# Designing a nanobody against ribosomal protein L7

A histidine near the end of a helix marks one edge of this site, offering both a flat ring to lean on and nitrogens for hydrogen bonds. It belongs to the target, 50S ribosomal protein L7 from an Acholeplasmataceae bacterium. The binder is a nanobody, numbered sequentially rather than by an antibody scheme.

Target sequence: MNRSKVLGYLGLARRANRLIAGSDAALWALSQGKARLVFIASDAARNTVNKFANKCHASNVPMINEYSSEELSKAIGKTLCKVLTVTDRGFSQAILGQLNGGIK

Starting nanobody: DVQLVESGGGLVQAGGSLGLSCAASGTISVFVRTGWYRQAPGKQREMVATSIVDGNINYADSAKGRFTISRDNAKNTVYLQMNSLKPEDTAVYYCNYYLFSASRGNSSYWGQGTQVTVSS

Co-folded model of the target and the binder:
């Protein structure tokens, strides 16, 4: 249930130009203070996951690593996407509101 | 793995103030959502305050105007400043973190709880 809503929001954010795809785009957005939420594919290489964990920690940007590259790519109408960056605070808050982060 | 250490609870008179803290330790942590919850004897656990990283803060109606959630990113620590305390604030207070760690990925963590007792 929550997974479908999160993936739906990613599609909406992409169409609204509030989401960028790719590792280099994510690093740029983090360096510019434009990244609000980063998704790293669950099947991404360990070095990629660790690199973005360090960058997101340093930048105070939340990171989600629970969706496969296939799920992320399909959600935004692309192929082979392993890193997505939400650049809009409104979309970021809506997405994070769908995650069950410790209440039950 | 990630461990949460709560502190700051205790006994305080009505009208007083108390600050709670909850430090996350362990492998690299990327915070997503943090919160404070409480459970009084005979009652269900209830939300007191929640904070999405770089985003919305929500307070229970009973806490608005009196309690303030904040976070120190460098210390991986979340705080709850409680002012104008009332006897009905007496409860065990729990912190909750939803975060990414290298060992478990995105997971939810709960503190062991700290007792806050407000005497009249």
């Amino acid at each position: 249930m929550n997974r479908s809503k999160v993936l739906g929001y990613l599609g909406l954010a992409r169409r609204a130009n509030r989401l960028i795809a790719g590792s280099d785009a994510a690093l740029w957005a983090l360096s510019q203070g434009k990244a609000r939420l980063v998704f790293i594919a669950s099947d991404a290489a360990r070095n990629t996951v660790n690199k973005f964990a360090n960058k997101c920690h340093a930048s105070n940007v939340p990171m989600i690593n629970e969706y496969s590259s296939e799920e992320l790519s399909k959600a935004i109408g692309k192929t082979l996407c392993k890193v997505l960056t939400v650049t809009d605070r409104g979309f970021s808050q809506a997405i994070l509101g769908q995650l069950n982060g410790g209440i039950k | 793995d990630v461990q949460l250490v709560e502190s700051g609870g205790g006994l305080v008179q009505a009208g007083g103030s108390l600050g709670l803290s909850c430090a996350a330790s362990g492998t690299i942590s990327v915070f997503v959502r943090t919160g404070w919850y409480r459970q009084a004897p005979g009652k269900q656990r209830e939300m007191v305050a929640t904070s999405i990283v770089d985003g919305n803060i929500n307070y229970a109606d009973s806490a608005k105007g009196r309690f303030t959630i904040s976070r120190d990113n460098a210390k991986n620590t979340v705080y709850l400043q409680m002012n104008s305390l009332k006897p009905e604030d007496t409860a065990v207070y729990y912190c909750n973190y939803y975060l990414f760690s290298a060992s478990r990925g995105n997971s939810s963590y709960w503190g062991q709880g700290t007792q806050v007792t407000v005497s009249s």

All structures and changes in binding described here are computed, not measured. Each trial makes one substitution in the working design, the best so far, and is compared with it.

## The target's Ile64 loop and C-terminal region

Trial 1. The binder's Asn106, in CDR3, hydrogen-bonds to the backbone of target Met63 and Asn65 and rests against Ile64 and Glu66. What does N106S do?

Prediction: The variant ranks far worse, and its placement on the target is uncertain. Serine is polar too, but probably too short to replace an amide that bridges backbone groups.

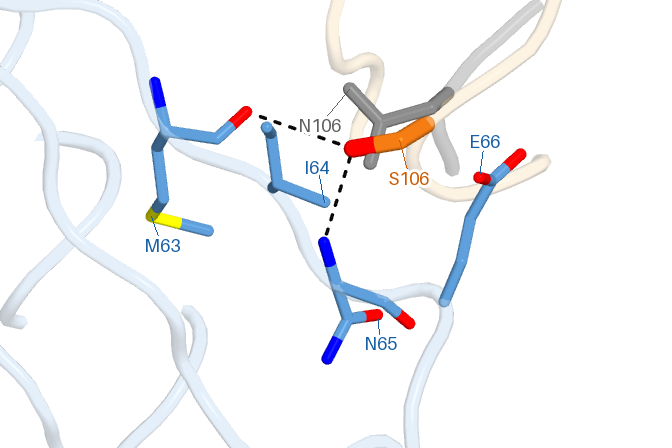
N106S beside target Met63, Ile64, Asn65 and Glu66, with the old side chain gray, the new one orange and target residues blue. The close-ups each come from a single predicted structure, whose polar contacts are dashed; the discussion ignores those that don't recur across predictions.

Trial 2. Gly55, in the binder's CDR2, only grazes target Arg89 and Gln93. How does G55D fare?

Prediction: It is a poorer predicted binder. The aspartate forms a salt bridge with Arg89 and a hydrogen bond to Gln93, but the pose shifts. Despite other new contacts, binder Val30 and Val32 leave target Pro62, and that lost packing may outweigh the gains.

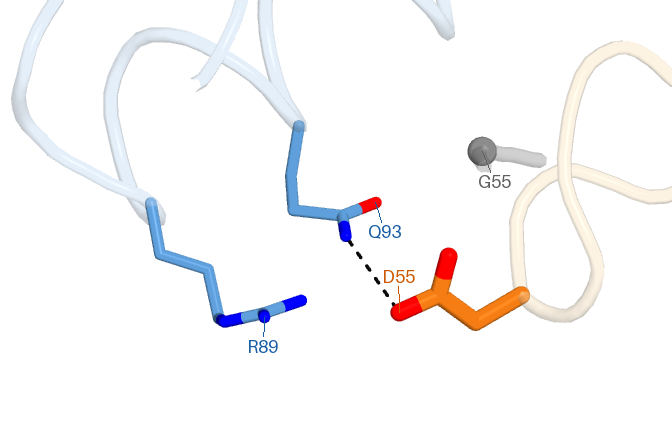
G55D near target Arg89 and Gln93, with the old binder laid onto the new pose.

Trial 3. The binder's Arg33, in CDR1, brushes target Leu99 and Ile103. What follows from R33V?

Prediction: The design ranks much worse. Valine makes only glancing contact with target Leu96, and such faint contacts before and after do not explain the drop.

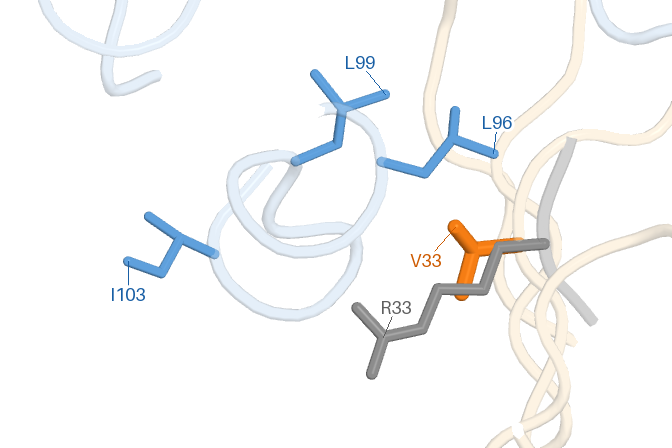
R33V with target Leu96, Leu99 and Ile103.

Trial 4. Binder Asn56, in CDR2, hydrogen-bonds through its backbone to target Gln93. Where does N56H rank?

Prediction: It ranks better and becomes the working design. Histidine both hydrogen-bonds to Gln93 and packs against it, so a polar ring seems to suit this helix surface. Some contacts lapse elsewhere, including binder Asp54's salt bridge to target Arg36, while binder Ser108 gains a hydrogen bond to target Asn100.

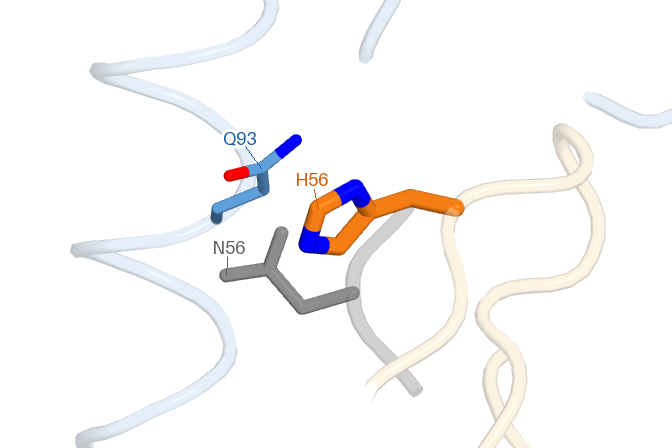
N56H beside target Gln93.

## The helix around target Ala53

Trial 5. Val30, in the binder's CDR1, sits against target Ala53, Cys56, Pro62 and Met63. What is the effect of V30W?

Prediction: The result is a far poorer predicted binder. Tryptophan keeps Ala53 and both packs on and hydrogen-bonds to target His57, but loses the other partners. Farther away, binder Tyr37 leaves target Ile103. The large ring probably cannot fit where valine sits.

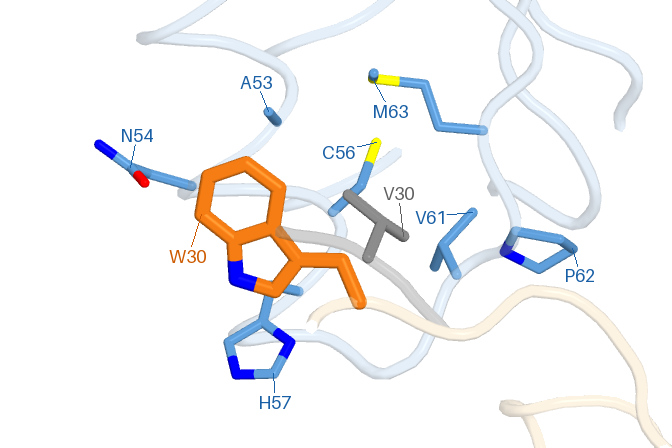
V30W among target Ala53, Cys56, His57, Pro62 and Met63.

Trial 6. The binder's Phe100, in CDR3, covers target Val49, Ala53, Met63 and Asn65. How does the design respond to F100S?

Prediction: It ranks far worse, with no reliable pose. A small hydroxyl side chain likely leaves this mostly nonpolar patch between helix and loop uncovered.

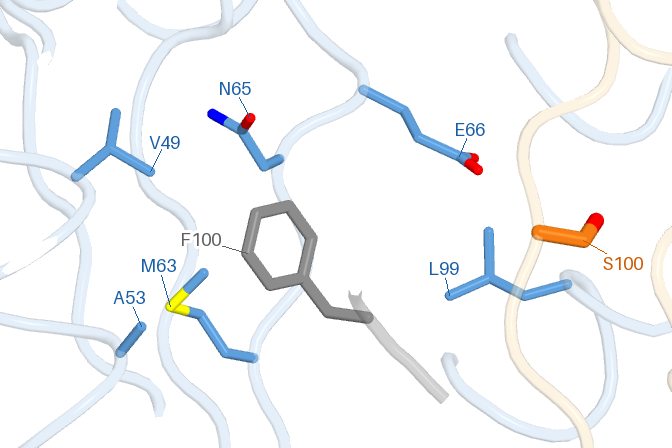
F100S near target Val49, Ala53, Met63 and Asn65, with the variant laid onto the earlier pose.

## Target Arg89 and Asn100

Trial 7. Binder Asp54, in CDR2, forms a salt bridge with target Arg89. What happens with D54Y?

Prediction: This is a much poorer predicted binder, and it cannot be placed with confidence. Tyrosine removes the negative charge and adds bulk, and either could be responsible.

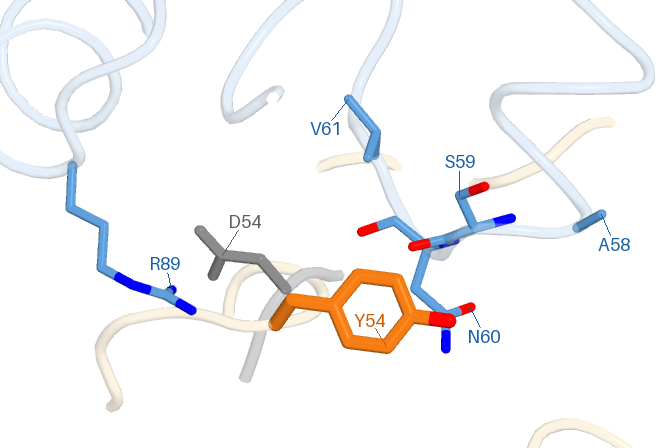
D54Y near target Asn60, Val61 and Arg89, with the variant laid onto the earlier pose.

Trial 8. The binder's Asn96, at the base of CDR3, makes only marginal contact with target Asn100. What comes of N96I?

Prediction: The variant ranks far worse and has no dependable pose. So light a contact does not account for this, though a branched, nonpolar side chain might disturb how CDR3 is held.

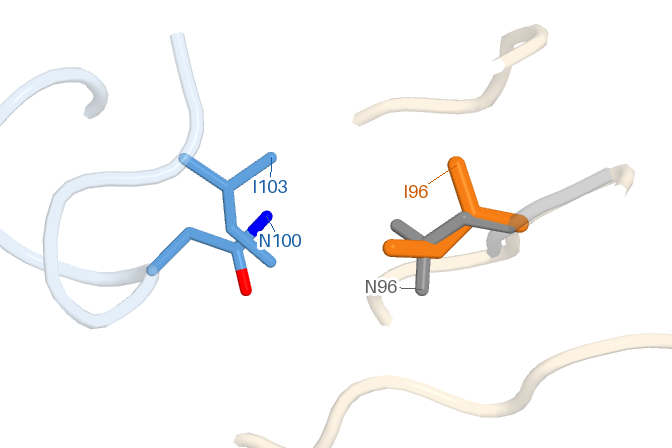
N96I near target Asn100 and Ile103, with the variant laid onto the earlier pose.

Trial 9. Binder Asp54 still pairs with target Arg89. How does D54E, which keeps the charge and adds a methylene, compare?

Prediction: It ranks much worse, and the arrangement of the complex is uncertain. Taken with the tyrosine result, this suggests that charge alone is not enough and that the position needs aspartate's short reach.

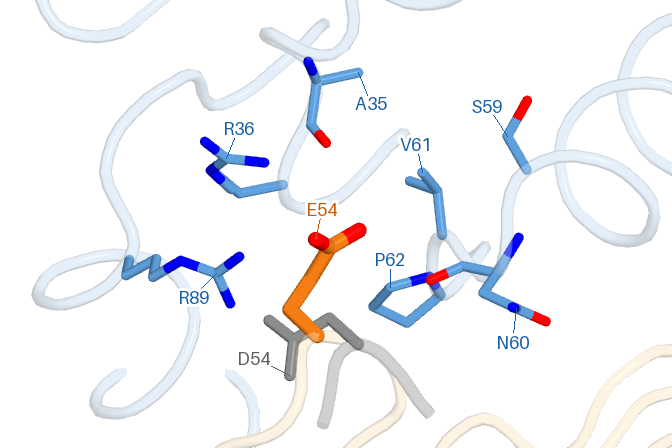
D54E near target Arg36, Asn60 and Arg89, with the variant laid onto the earlier pose.

## From the target's His57 helix to Gln93

Trial 10. Binder Val30 remains against target Ala53, Cys56, Pro62 and Met63. What does V30N bring?

Prediction: A better predicted binder results, and it becomes the working design. Asparagine packs only on Ala53, but binder Ser29 now rests on target His57 and binder Val32 regains target Ile64. Unlike tryptophan, a compact residue may let its neighbours settle against the target.

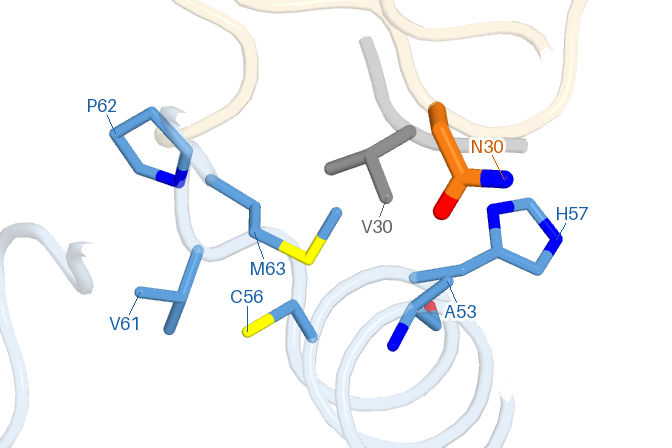
V30N among target Ala53, Cys56, His57, Pro62 and Met63.

Trial 11. Binder Asn106 still bonds to the backbone of target Met63 and Asn65, touching Ile64 and Glu66. Where does N106L leave the design?

Prediction: It ranks far worse, without a trustworthy pose. Leucine is close to asparagine in size, but its side chain cannot hydrogen-bond. Serine and leucine together suggest that both reach and polarity are needed.

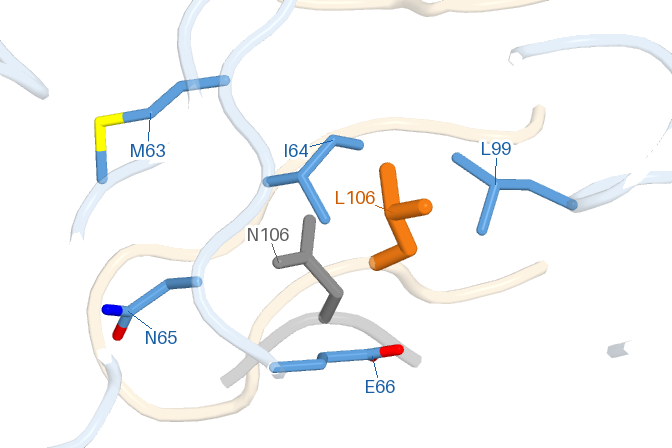
N106L beside target Met63, Ile64, Asn65 and Glu66.

Trial 12. Binder His56 packs against target Gln93 and hydrogen-bonds to it. With Asn30 now in the binder, what does the reversal H56N do?

Prediction: The reverted design is a poorer predicted binder. Asparagine touches Gln93 without the hydrogen bond, and binder Ser29 stops packing on target His57. Histidine comes out ahead in both backgrounds, plausibly because it combines bonding with packing.

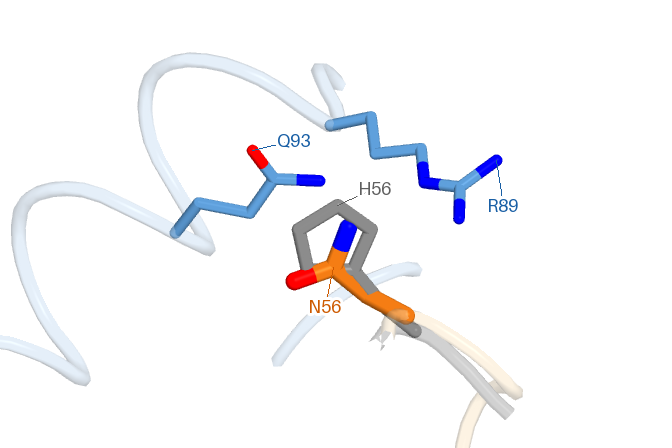
H56N near target Arg89 and Gln93.

Trial 13. Ser29, in the binder's CDR1, leans on target His57 and hydrogen-bonds to it through its own backbone. How does S29R turn out?

Prediction: It ranks better and is carried into the working design. Arginine gives up that backbone bond but still packs on His57, and it hydrogen-bonds to target Asn54, a helical turn away. Its length probably lets it serve both residues.

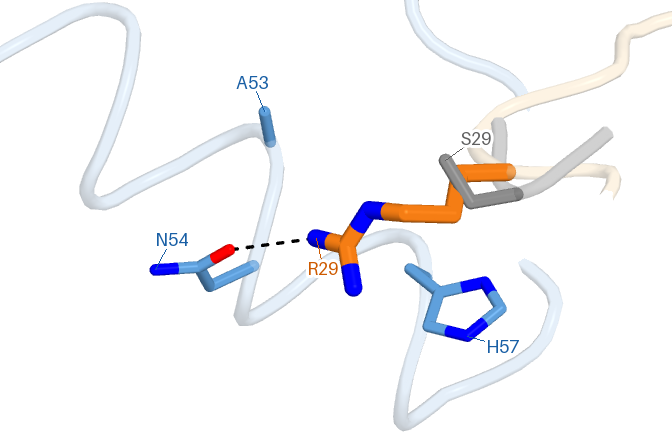
S29R beside target Ala53, Asn54 and His57.

## The loops at target Pro62 and Leu99

Trial 14. The binder's Val53, in CDR2, lies on target Asn60, Val61 and Pro62. What changes with V53T?

Prediction: The design ranks worse. Threonine keeps Asn60 and Pro62 but loses Val61. The two side chains are nearly the same shape, so the likely cost is a hydroxyl where a methyl packs better.

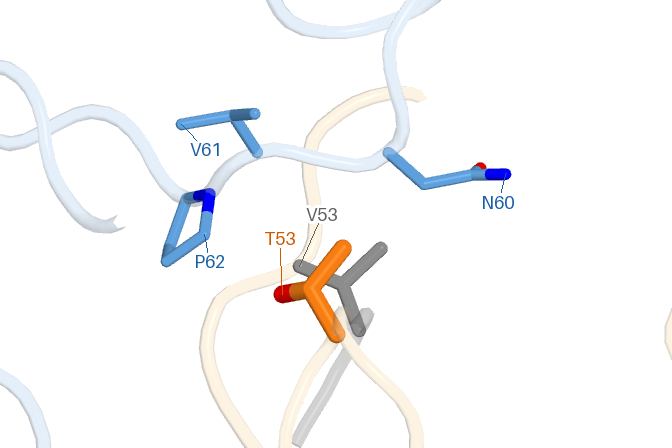
V53T against target Asn60, Val61 and Pro62.

Trial 15. Tyr98, in the binder's CDR3, rests on target Leu99 and Gly101. What is the outcome of Y98N?

Prediction: The variant is a far poorer predicted binder, and its pose is unresolved. A small amide probably cannot replace the broad aromatic surface against the leucine and the neighbouring backbone.

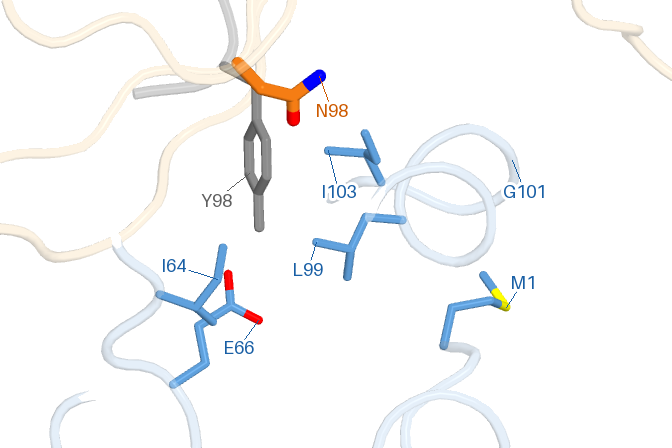
Y98N near target Ile64, Glu66, Leu99, Gly101 and Ile103.

Trial 16. In the working design, binder Arg33 now hydrogen-bonds to the backbone of target Leu96 and Leu99. How does R33Q perform?

Prediction: It ranks worse. Glutamine packs on Leu99 but makes neither bond. New contacts form with target Asn100 and Lys104, while binder Arg29 stops packing on target His57 and binder Trp110 leaves target Ile103. Arginine's long, positive side chain seems suited to the carbonyls at this helix end, which could also explain the valine result.

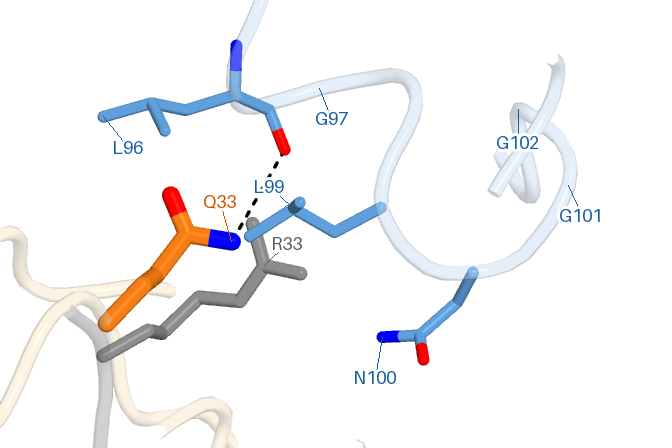
R33Q near target Leu96, Gly97, Leu99 and Asn100.

## The whole interface

The best design overall is the one from trial 13, carrying S29R, V30N and N56H. It is a far better predicted binder than the starting nanobody, and its interface is modelled with confidence. In this model, binder Asn30 also hydrogen-bonds to the backbone of target Ala53.

Final nanobody: DVQLVESGGGLVQAGGSLGLSCAASGTIRNFVRTGWYRQAPGKQREMVATSIVDGHINYADSAKGRFTISRDNAKNTVYLQMNSLKPEDTAVYYCNYYLFSASRGNSSYWGQGTQVTVSS

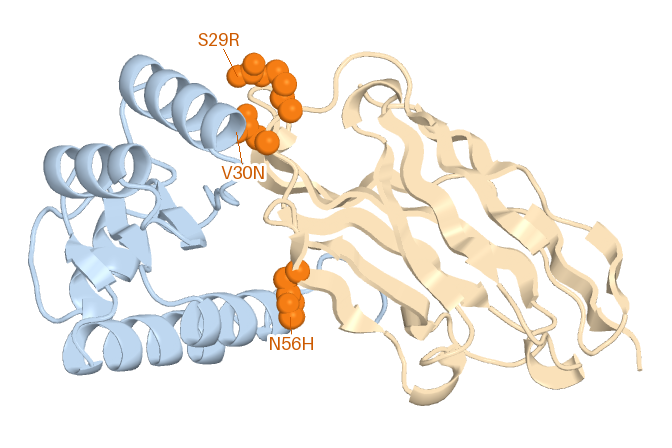
The final complex, with the target pale blue, the binder pale orange and the side chains that differ from the start as orange spheres.

## What this target wants

The predictions favor a core of aromatic packing and closely fitted polar contacts. Binder Phe100 covers the patch at target Val49, Ala53 and Met63, and binder Tyr98 rests on target Leu99. The backbone of target Met63 and Asn65 is best met by asparagine at binder position 106, and target Arg89 by aspartate at 54. Binder Arg33 supplies the long hydrogen-bond donor for the backbone of target Leu96 and Leu99.

Around that core, the predictions favor arginine at binder position 29 for target Asn54 and His57, a compact asparagine at 30 for target Ala53, and histidine at 56 for target Gln93. Binder position 53 prefers nonpolar valine against the target's Pro62 loop.

They disfavor shrinking either aromatic to a small polar residue, adding bulk at binder position 30, and lengthening Asp54, even with its charge intact. Binder Gly55 and Asn96 are also best left alone on this evidence, although neither makes much contact. A new salt bridge or hydrogen bond is no guarantee of better predicted binding when packing is lost elsewhere.